Researcher: The target is a DUF1311 domain-containing protein from Pseudomonadota. Where does the 90-residue minibinder sit on it?

Target sequence: MSPIVLMLVLQASAITADDLCYSKALTQLTLNECAAVSLEAADSKLAEFVRTYEARLEPEQLALFRSSQLNWQQFRQAACKFEASGVSGGSAYPMVFAQCLASKSGSRLSELMLLAKCRDGDYACPGHSGVAPNNSFKPNPLRGSA

Starting binder: QNGRPLTDDEREELGMEILALHVRFREKVEDALASGDGDADELRRKLAEAEEVTEAAVRALFYPDADGLSDEEIDRALYDAKSYLEELLA

Predicted complex (target, then binder):
């Protein structure tokens, strides 16, 4: 076994469980189903994180967050109808639509996980449990990170 | 559920759920066939029926105009497919 062939085999072995589902699929129905299972998994991960993140938020922050999640869900639906529109009316539309939805959920999870990382002293971070800065002449501690 | 149509978002969520249920049933049948458990002809027949029901629900959801389906007919197809697949998995 040459080093090049071994390297290609090792790269192929990094195939995800999703890739394995698609490689076994023999019909468009089974491809659509692989995408639906992947979507279910992505949504479950996001939903679990959302529950833990909501628990950190004060009531007014929680209301803002829930509003943002509602709007994000509507955006995801509309965006994926547009992004899958090239195959609208075709048998692959359910697969492409579900793949888009799963991708949006994964991206949203990453955004929320990053947002939830409250660096020390970052009072702008939502869910920061520290004391709010006093309303002195000096501004609140500067936002040192995004 | 009587009395008002599902929203587009609700239909799409139900459709994705139906697809995932069908995967779970197909895997159940494939495991039974591989183990030699049960009647292979009956299992293959049930798998074919599950596939037909699933495809009909997907058509109703994503291509209702091709068959001239009303909102009630779309929603009925989705609920019937979900109930059927859940019974197969019970």
């Amino acid at each position: 076994m040459s080093p090049i062939v071994l390297m290609l085999v090792l790269q192929a072995s990094a195939i995800t469980a999703d890739d394995l589902c698609y490689s076994k699929a023999l019909t468009q129905l089974t491809l659509n189903e692989c995408a639906a299972v992947s979507l279910e998994a992505a949504d479950s991960k996001l939903a679990e994180f959302v529950r833990t993140y909501e628990a950190r938020l004060e009531p007014e922050q929680l209301a803002l967050f829930r509003s943002s999640q509602l709007n994000w869900q509507q955006f995801r639906q509309a965006a994926c109808k547009f992004e899958a529109s090239g195959v609208s009316g075709g048998s692959a539309y359910p697969m492409v639509f579900a793949q888009c939805l799963a991708s949006k959920s994964g991206s949203r999870l990453s955004e929320l996980m990053l947002l939830a990382k409250c660096r020390d002293g970052d009072y702008a971070c939502p869910g920061h449990s520290g004391v709010a800065p006093n309303n002195s002449f000096k501004p609140n501690p500067l936002r040192g990170s995004a | 559920q009587n009395g008002r149509p599902l929203t587009d978002d609700e239909r799409e969520e139900l459709g994705m759920e139906i697809l995932a249920l069908h995967v779970r049933f197909r895997e159940k049948v494939e495991d039974a066939l591989a183990s030699g458990d049960g009647d292979a002809d009956e299992l293959r027949r049930k798998l074919a029926e599950a596939e037909e029901v699933t495809e009909a629900a997907v058509r109703a959801l994503f291509y209702p105009d091709a068959d001239g389906l009303s909102d009630e007919e779309i929603d009925r197809a989705l609920y019937d497919a979900k109930s059927y697949l859940e019974e197969l998995l019970a």

Modeller: On a mostly helical surface, where the target's nonpolar Leu39, Pro94, Phe97 and Ala98 lie alongside its charged Glu33 and Lys81. All structures and binding effects here are computed, not measured. Each candidate alters the parent sequence, meaning the best design so far.

Researcher: Gain, loss or no change from Thr54Arg?

Modeller: A predicted loss, so the parent sequence stays. Thr54, in binder helix 2, only grazes target Leu29 and Glu33. The arginine variant cannot be placed reliably, leaving the cause unclear.

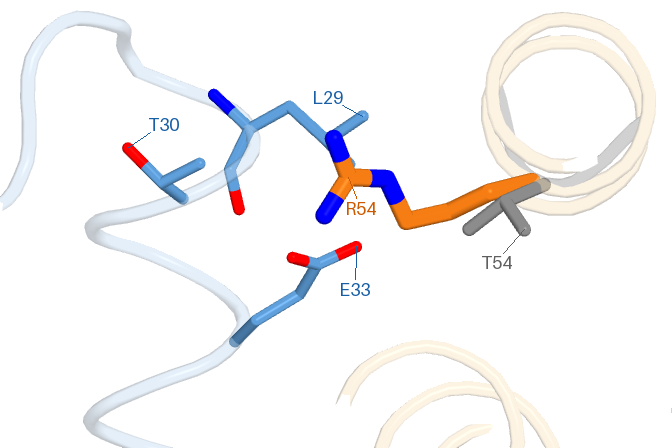
Thr54Arg laid onto the parent's pose, with the old side chain gray, the new one orange, and target Leu29, Thr30 and Glu33 blue. In every panel, a dashed line is a polar contact in that particular model; the text goes by what most predictions agree on, which may be fewer bonds.

Researcher: Does binding get worse or better with Met16Phe?

Modeller: Far better, the predictions say. In binder helix 1, methionine touches target Ala36, Leu39 and Ala98. Phenylalanine keeps these and adds Pro94, Phe97 and Leu101, so its ring probably fills this hydrophobic patch more fully. The swap is carried forward.

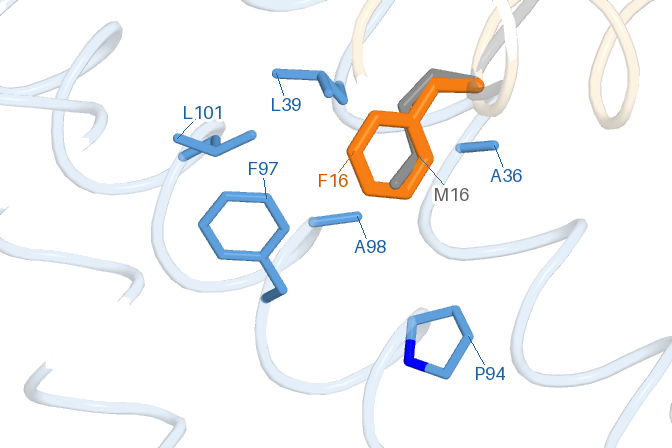
Met16Phe with target Leu39, Pro94, Phe97 and Leu101.

Researcher: With Val23Ala/Tyr63His, does the binder become less sticky?

Modeller: No, it is predicted to be much stickier, and both swaps are kept. In helix 1, alanine only brushes target Glu33 and Val37, where valine rested. In a binder loop, histidine stays against target Gly89 and Gly90 but loses tyrosine's hydrogen bond to the Gly90 backbone. These thinner contacts don't explain the gain, and neither swap can be credited alone.

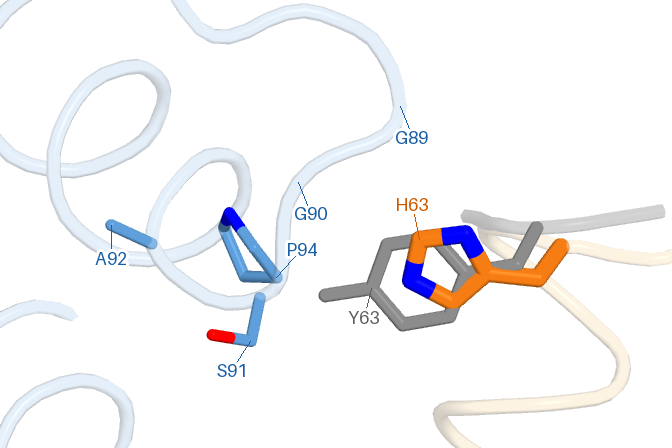
Tyr63His with target Gly89, Gly90 and Pro94.

Researcher: Might Thr54Arg bind more poorly on this new parent sequence?

Modeller: Yes, far poorer binding is expected. Threonine again skims target Leu29 and Glu33, and arginine again yields no dependable structure. Perhaps its long side chain lacks room.

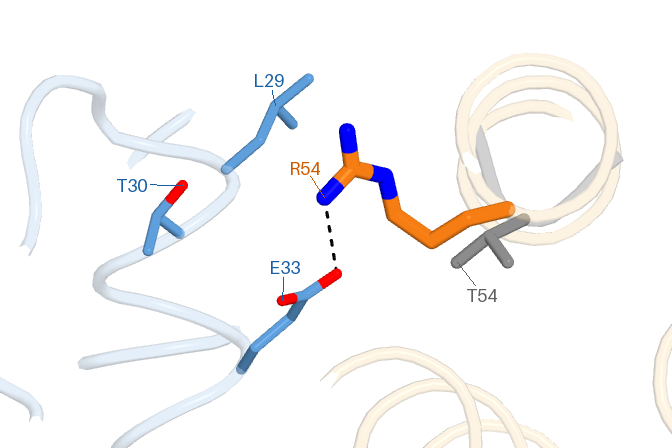
Thr54Arg with target Leu29, Thr30 and Glu33.

Researcher: Gain, loss or no change from His63Thr?

Modeller: Essentially no predicted change, so histidine stays. Threonine gives up target Gly90 and scarcely reaches Gly89, suggesting that this loop contact contributes little.

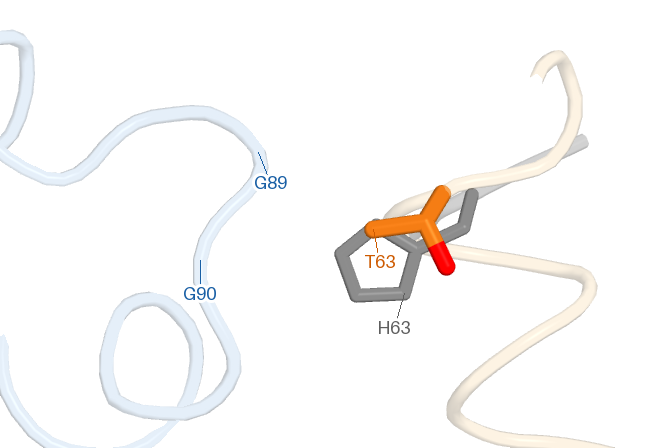
His63Thr with target Gly89 and Gly90.

Researcher: Is binding worse or better with Phe16Gln/Glu55Trp?

Modeller: Far worse, by prediction. Glutamine keeps target Leu39 and Ala98 and hydrogen-bonds to the Pro94 backbone, but loses Ala36, Phe97 and Leu101. Tryptophan, in helix 2, meets target Leu29 as glutamate did. Binder Glu12 also trades its salt bridge with target Lys81 for a hydrogen bond to Tyr93. Losing the phenyl ring is a plausible cause, though the swaps aren't separated.

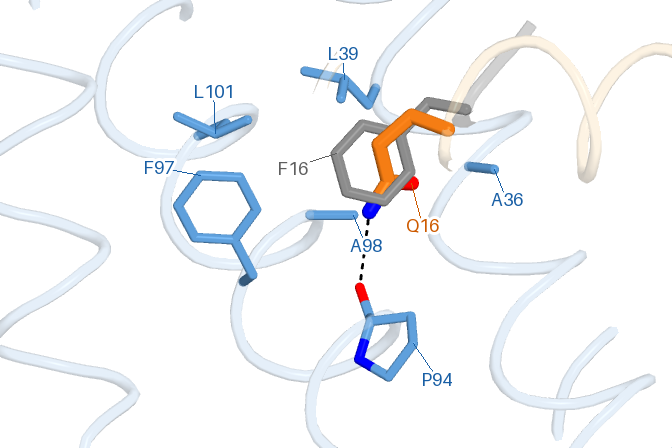
Phe16Gln with target Leu39, Pro94, Phe97 and Ala98.

Researcher: Does Glu51Val make the binder less sticky?

Modeller: Yes, less sticky as modelled. Both side chains reach from helix 2 to target Leu29, so the contacts don't account for the loss.

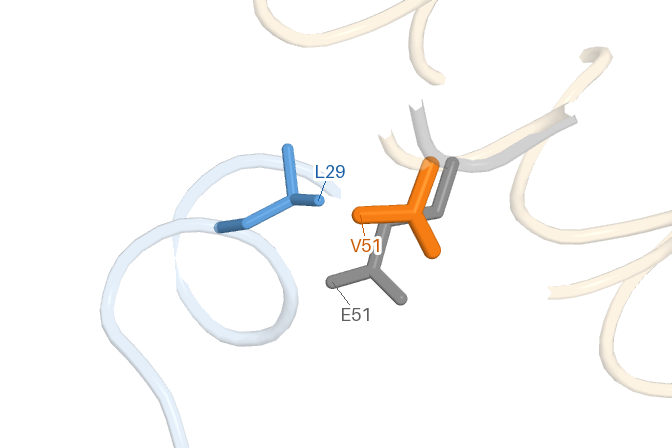
Glu51Val with target Leu29.

Researcher: Might the Val58Met candidate bind more poorly?

Modeller: No, similar binding is expected, and valine stays. From helix 2, valine just grazes target Pro94, while methionine finds no lasting partner. Binder His63 also slips off target Gly90, apparently at little cost.

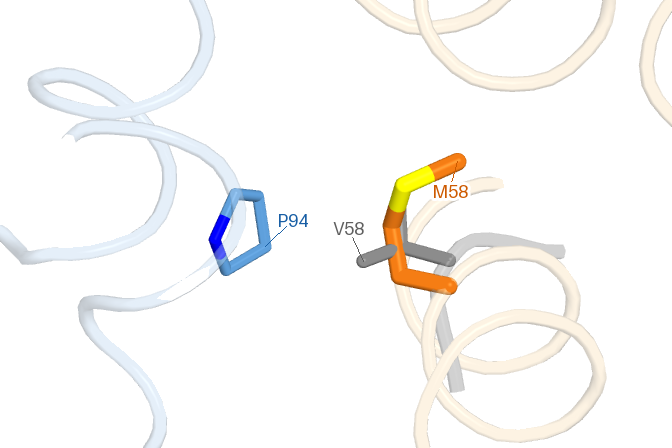
Val58Met with target Pro94.

Researcher: Gain, loss or no change from Asp9His?

Modeller: No real change is predicted, so aspartate remains. Its salt bridge from helix 1 to target Lys81 gives way to histidine's hydrogen bonds with target Gln73 and Gln77. One polar arrangement may compensate for the other.

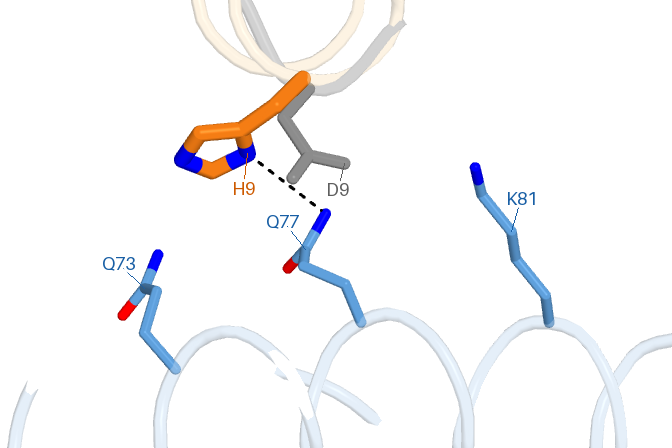
Asp9His with target Gln73, Gln77 and Lys81.

Researcher: Does binding get worse or better with Phe16Asn?

Modeller: Far worse, as computed. Of the target patch that phenylalanine covers, asparagine reaches only Leu39. It is probably too short and polar for that surface.

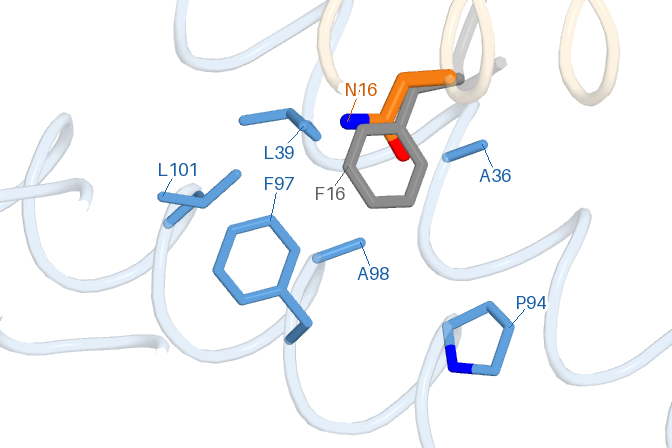
Phe16Asn with target Leu39, Phe97 and Leu101.

Researcher: With Asp8Glu/Leu19Lys, is the binder less sticky?

Modeller: Yes, much less sticky in the predictions. Both sit in helix 1, where Asp8 hardly meets target Lys81 but Leu19 nestles against target Asn32, Glu33 and Ala36. The candidate has no trustworthy placement. Burying a charge at position 19 could be costly, but that swap isn't isolated.

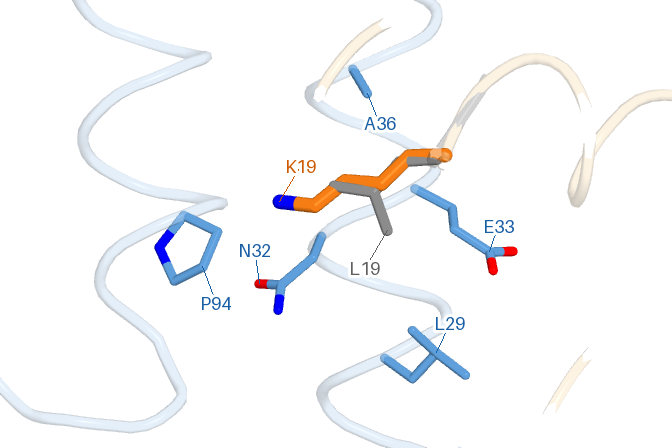
Leu19Lys laid onto the parent's pose, with target Asn32, Glu33 and Ala36.

Researcher: Might His22Met weaken binding?

Modeller: No, better binding is expected, and the swap joins the parent sequence. This helix 1 position loses its hydrogen bond to target Glu33 but still lies against it. Binder Ala23 now settles on Glu33 and binder Arg26 on target Thr30, while binder Phe16 leaves target Ala36. Flexible methionine may let the helix seat more comfortably.

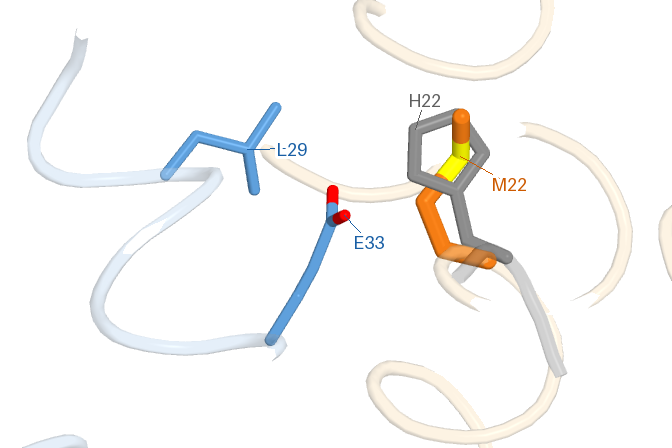
His22Met with target Leu29 and Glu33.

Researcher: Gain, loss or no change from Phe16Asn, now that Met22 is present?

Modeller: A predicted loss. Asparagine retains target Leu39 but gives up Pro94, Phe97, Ala98 and Leu101, again suggesting that hydrophobic coverage matters. Target Ala36 also shifts its contact from binder Leu19 to Ala20.

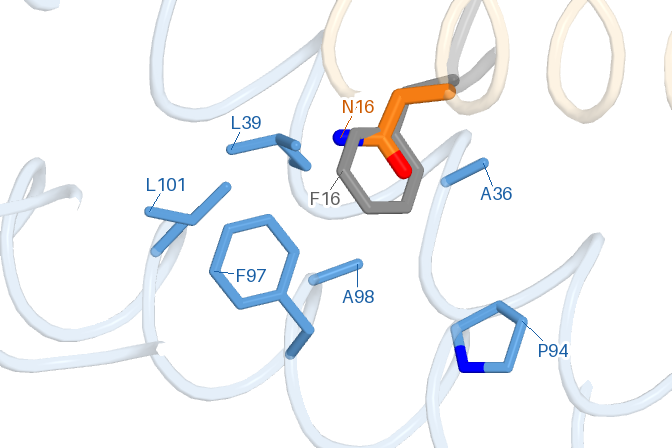
Phe16Asn with target Ala36, Leu39 and Phe97.

Researcher: Is binding worse or better with Leu19Glu?

Modeller: Far worse, by prediction. Leucine's hold on target Asn32, Glu33 and Ala36 disappears, and glutamate finds no stable replacement. The binder shifts, and its Arg24 loses a salt bridge to target Glu40. Repulsion from target Glu33 may contribute.

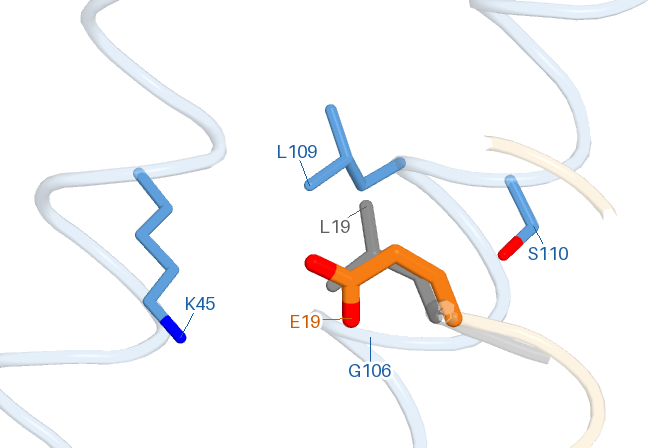
Leu19Glu with the old binder laid onto the new pose, showing target Lys45, Gly106, Leu109 and Ser110.

Researcher: Does Glu12Gln/Phe16Asn make the binder less sticky?

Modeller: Yes, less sticky as modelled. In helix 1, glutamine still touches target Phe97 but lacks glutamate's hydrogen bond to Gln77 and salt bridge to Lys81. Asparagine meets only target Leu39 and Ala36, hydrogen-bonding to the latter's backbone. Phe16Asn is unfavorable alone, so Glu12Gln's share is uncertain.

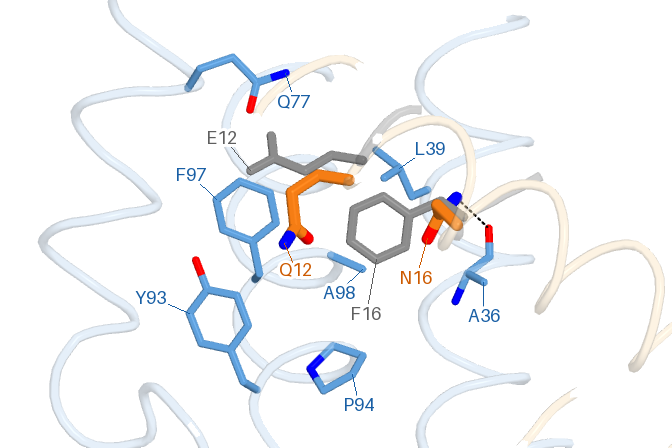
Glu12Gln/Phe16Asn with target Ala36, Leu39, Gln77 and Phe97.

Researcher: Might the Glu51Asp candidate bind more poorly?

Modeller: Yes, poorer binding is expected. Aspartate still touches target Leu29, but the shorter side chain puts its negative charge near target Glu33, which probably repels it. Binder Ala23 also loses its contact with Glu33.

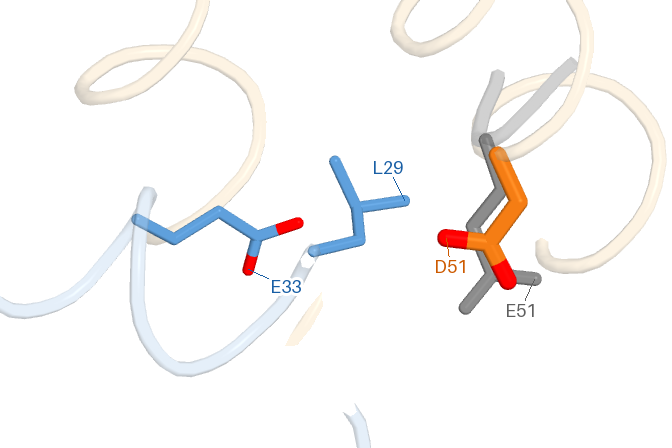
Glu51Asp with target Leu29 and Glu33.

Researcher: Gain, loss or no change from Leu19Gln?

Modeller: A large predicted loss. Glutamine merely skims target Asn32, Glu33, Ala36 and Pro94, without leucine's close fit. It is neutral, so charge alone seems unable to explain this position's sensitivity.

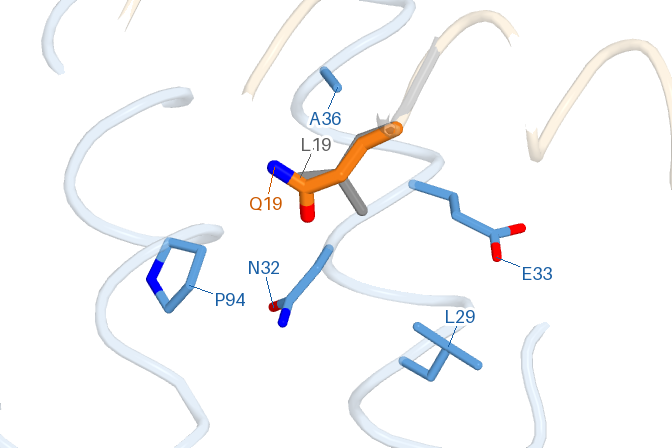
Leu19Gln with target Asn32, Glu33, Ala36 and Pro94.

Researcher: Does binding get worse or better with Glu12Tyr/His63Ile?

Modeller: Most likely neither, the predictions say, so the parent sequence stands. Tyrosine loses glutamate's polar links to target Gln77 and Lys81, but lies against Lys81, Tyr93 and Phe97 and hydrogen-bonds to Tyr93. Binder Asp8 picks up a salt bridge to Lys81, possibly compensating. Isoleucine keeps histidine's contacts with target Gly89 and Gly90.

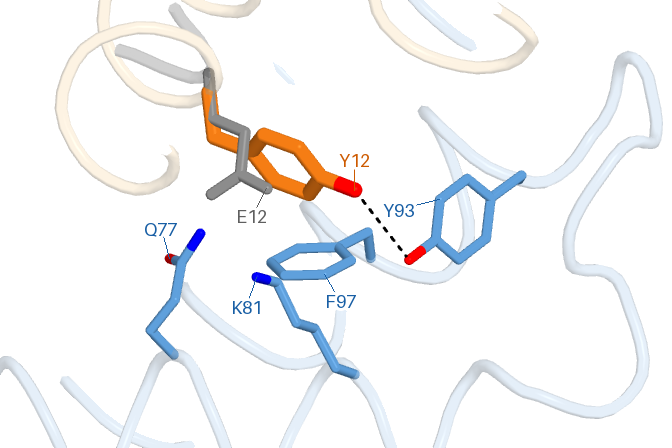
Glu12Tyr with target Gln77, Lys81, Tyr93 and Phe97.

Researcher: With Leu19Val, does the binder become less sticky?

Modeller: Yes, far less sticky as computed. Valine touches target Asn32, Glu33 and Ala36 just as leucine does, so the contacts alone don't explain it. Its shorter, beta-branched side chain may fill the space less well and suit the helix less.

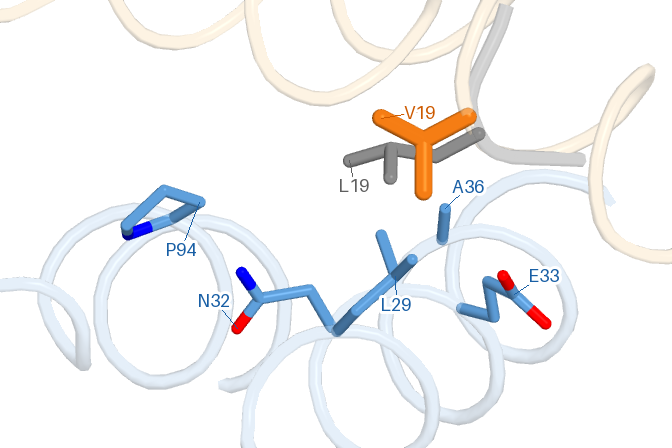
Leu19Val with target Asn32, Glu33 and Ala36.

Researcher: Which design comes out best overall?

Modeller: The one carrying Met16Phe/His22Met/Val23Ala/Tyr63His. It is predicted to bind far better than the start, with a confidently modelled interface.

Final binder: QNGRPLTDDEREELGFEILALMARFREKVEDALASGDGDADELRRKLAEAEEVTEAAVRALFHPDADGLSDEEIDRALYDAKSYLEELLA

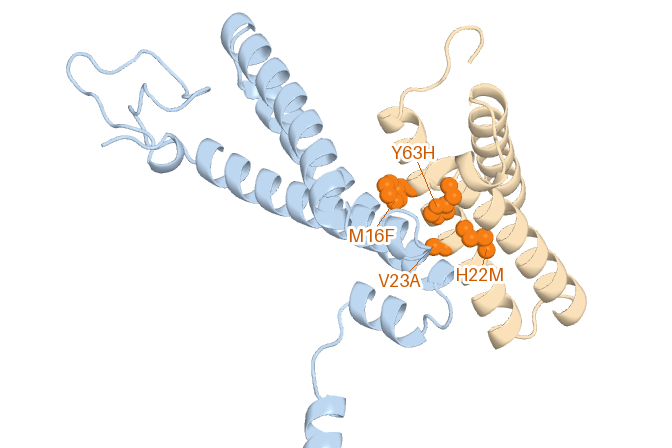
The final complex, with the target pale blue, the binder pale orange, and side chains that differ from the start as orange spheres.

Researcher: What does this target want from a binder?

Modeller: The predictions favor an interface carried by binder helix 1, with a large hydrophobic ring at position 16 covering target Leu39, Pro94, Phe97, Ala98 and Leu101, and leucine at 19 against target Asn32, Glu33 and Ala36. They prefer methionine to histidine at 22, and favor Ala23 with His63 as a pair. Around this core, binder Asp9 and Glu12 form salt bridges with target Lys81, binder Arg24 with target Glu40, and binder Arg26 with target Glu33.

Binder positions 9, 58 and 63 tolerate some change, as does 12 when tyrosine comes with Ile63. The predictions argue against polar amides at 16, arginine at 54, valine or aspartate in place of Glu51, and charged, polar or shorter replacements for Leu19.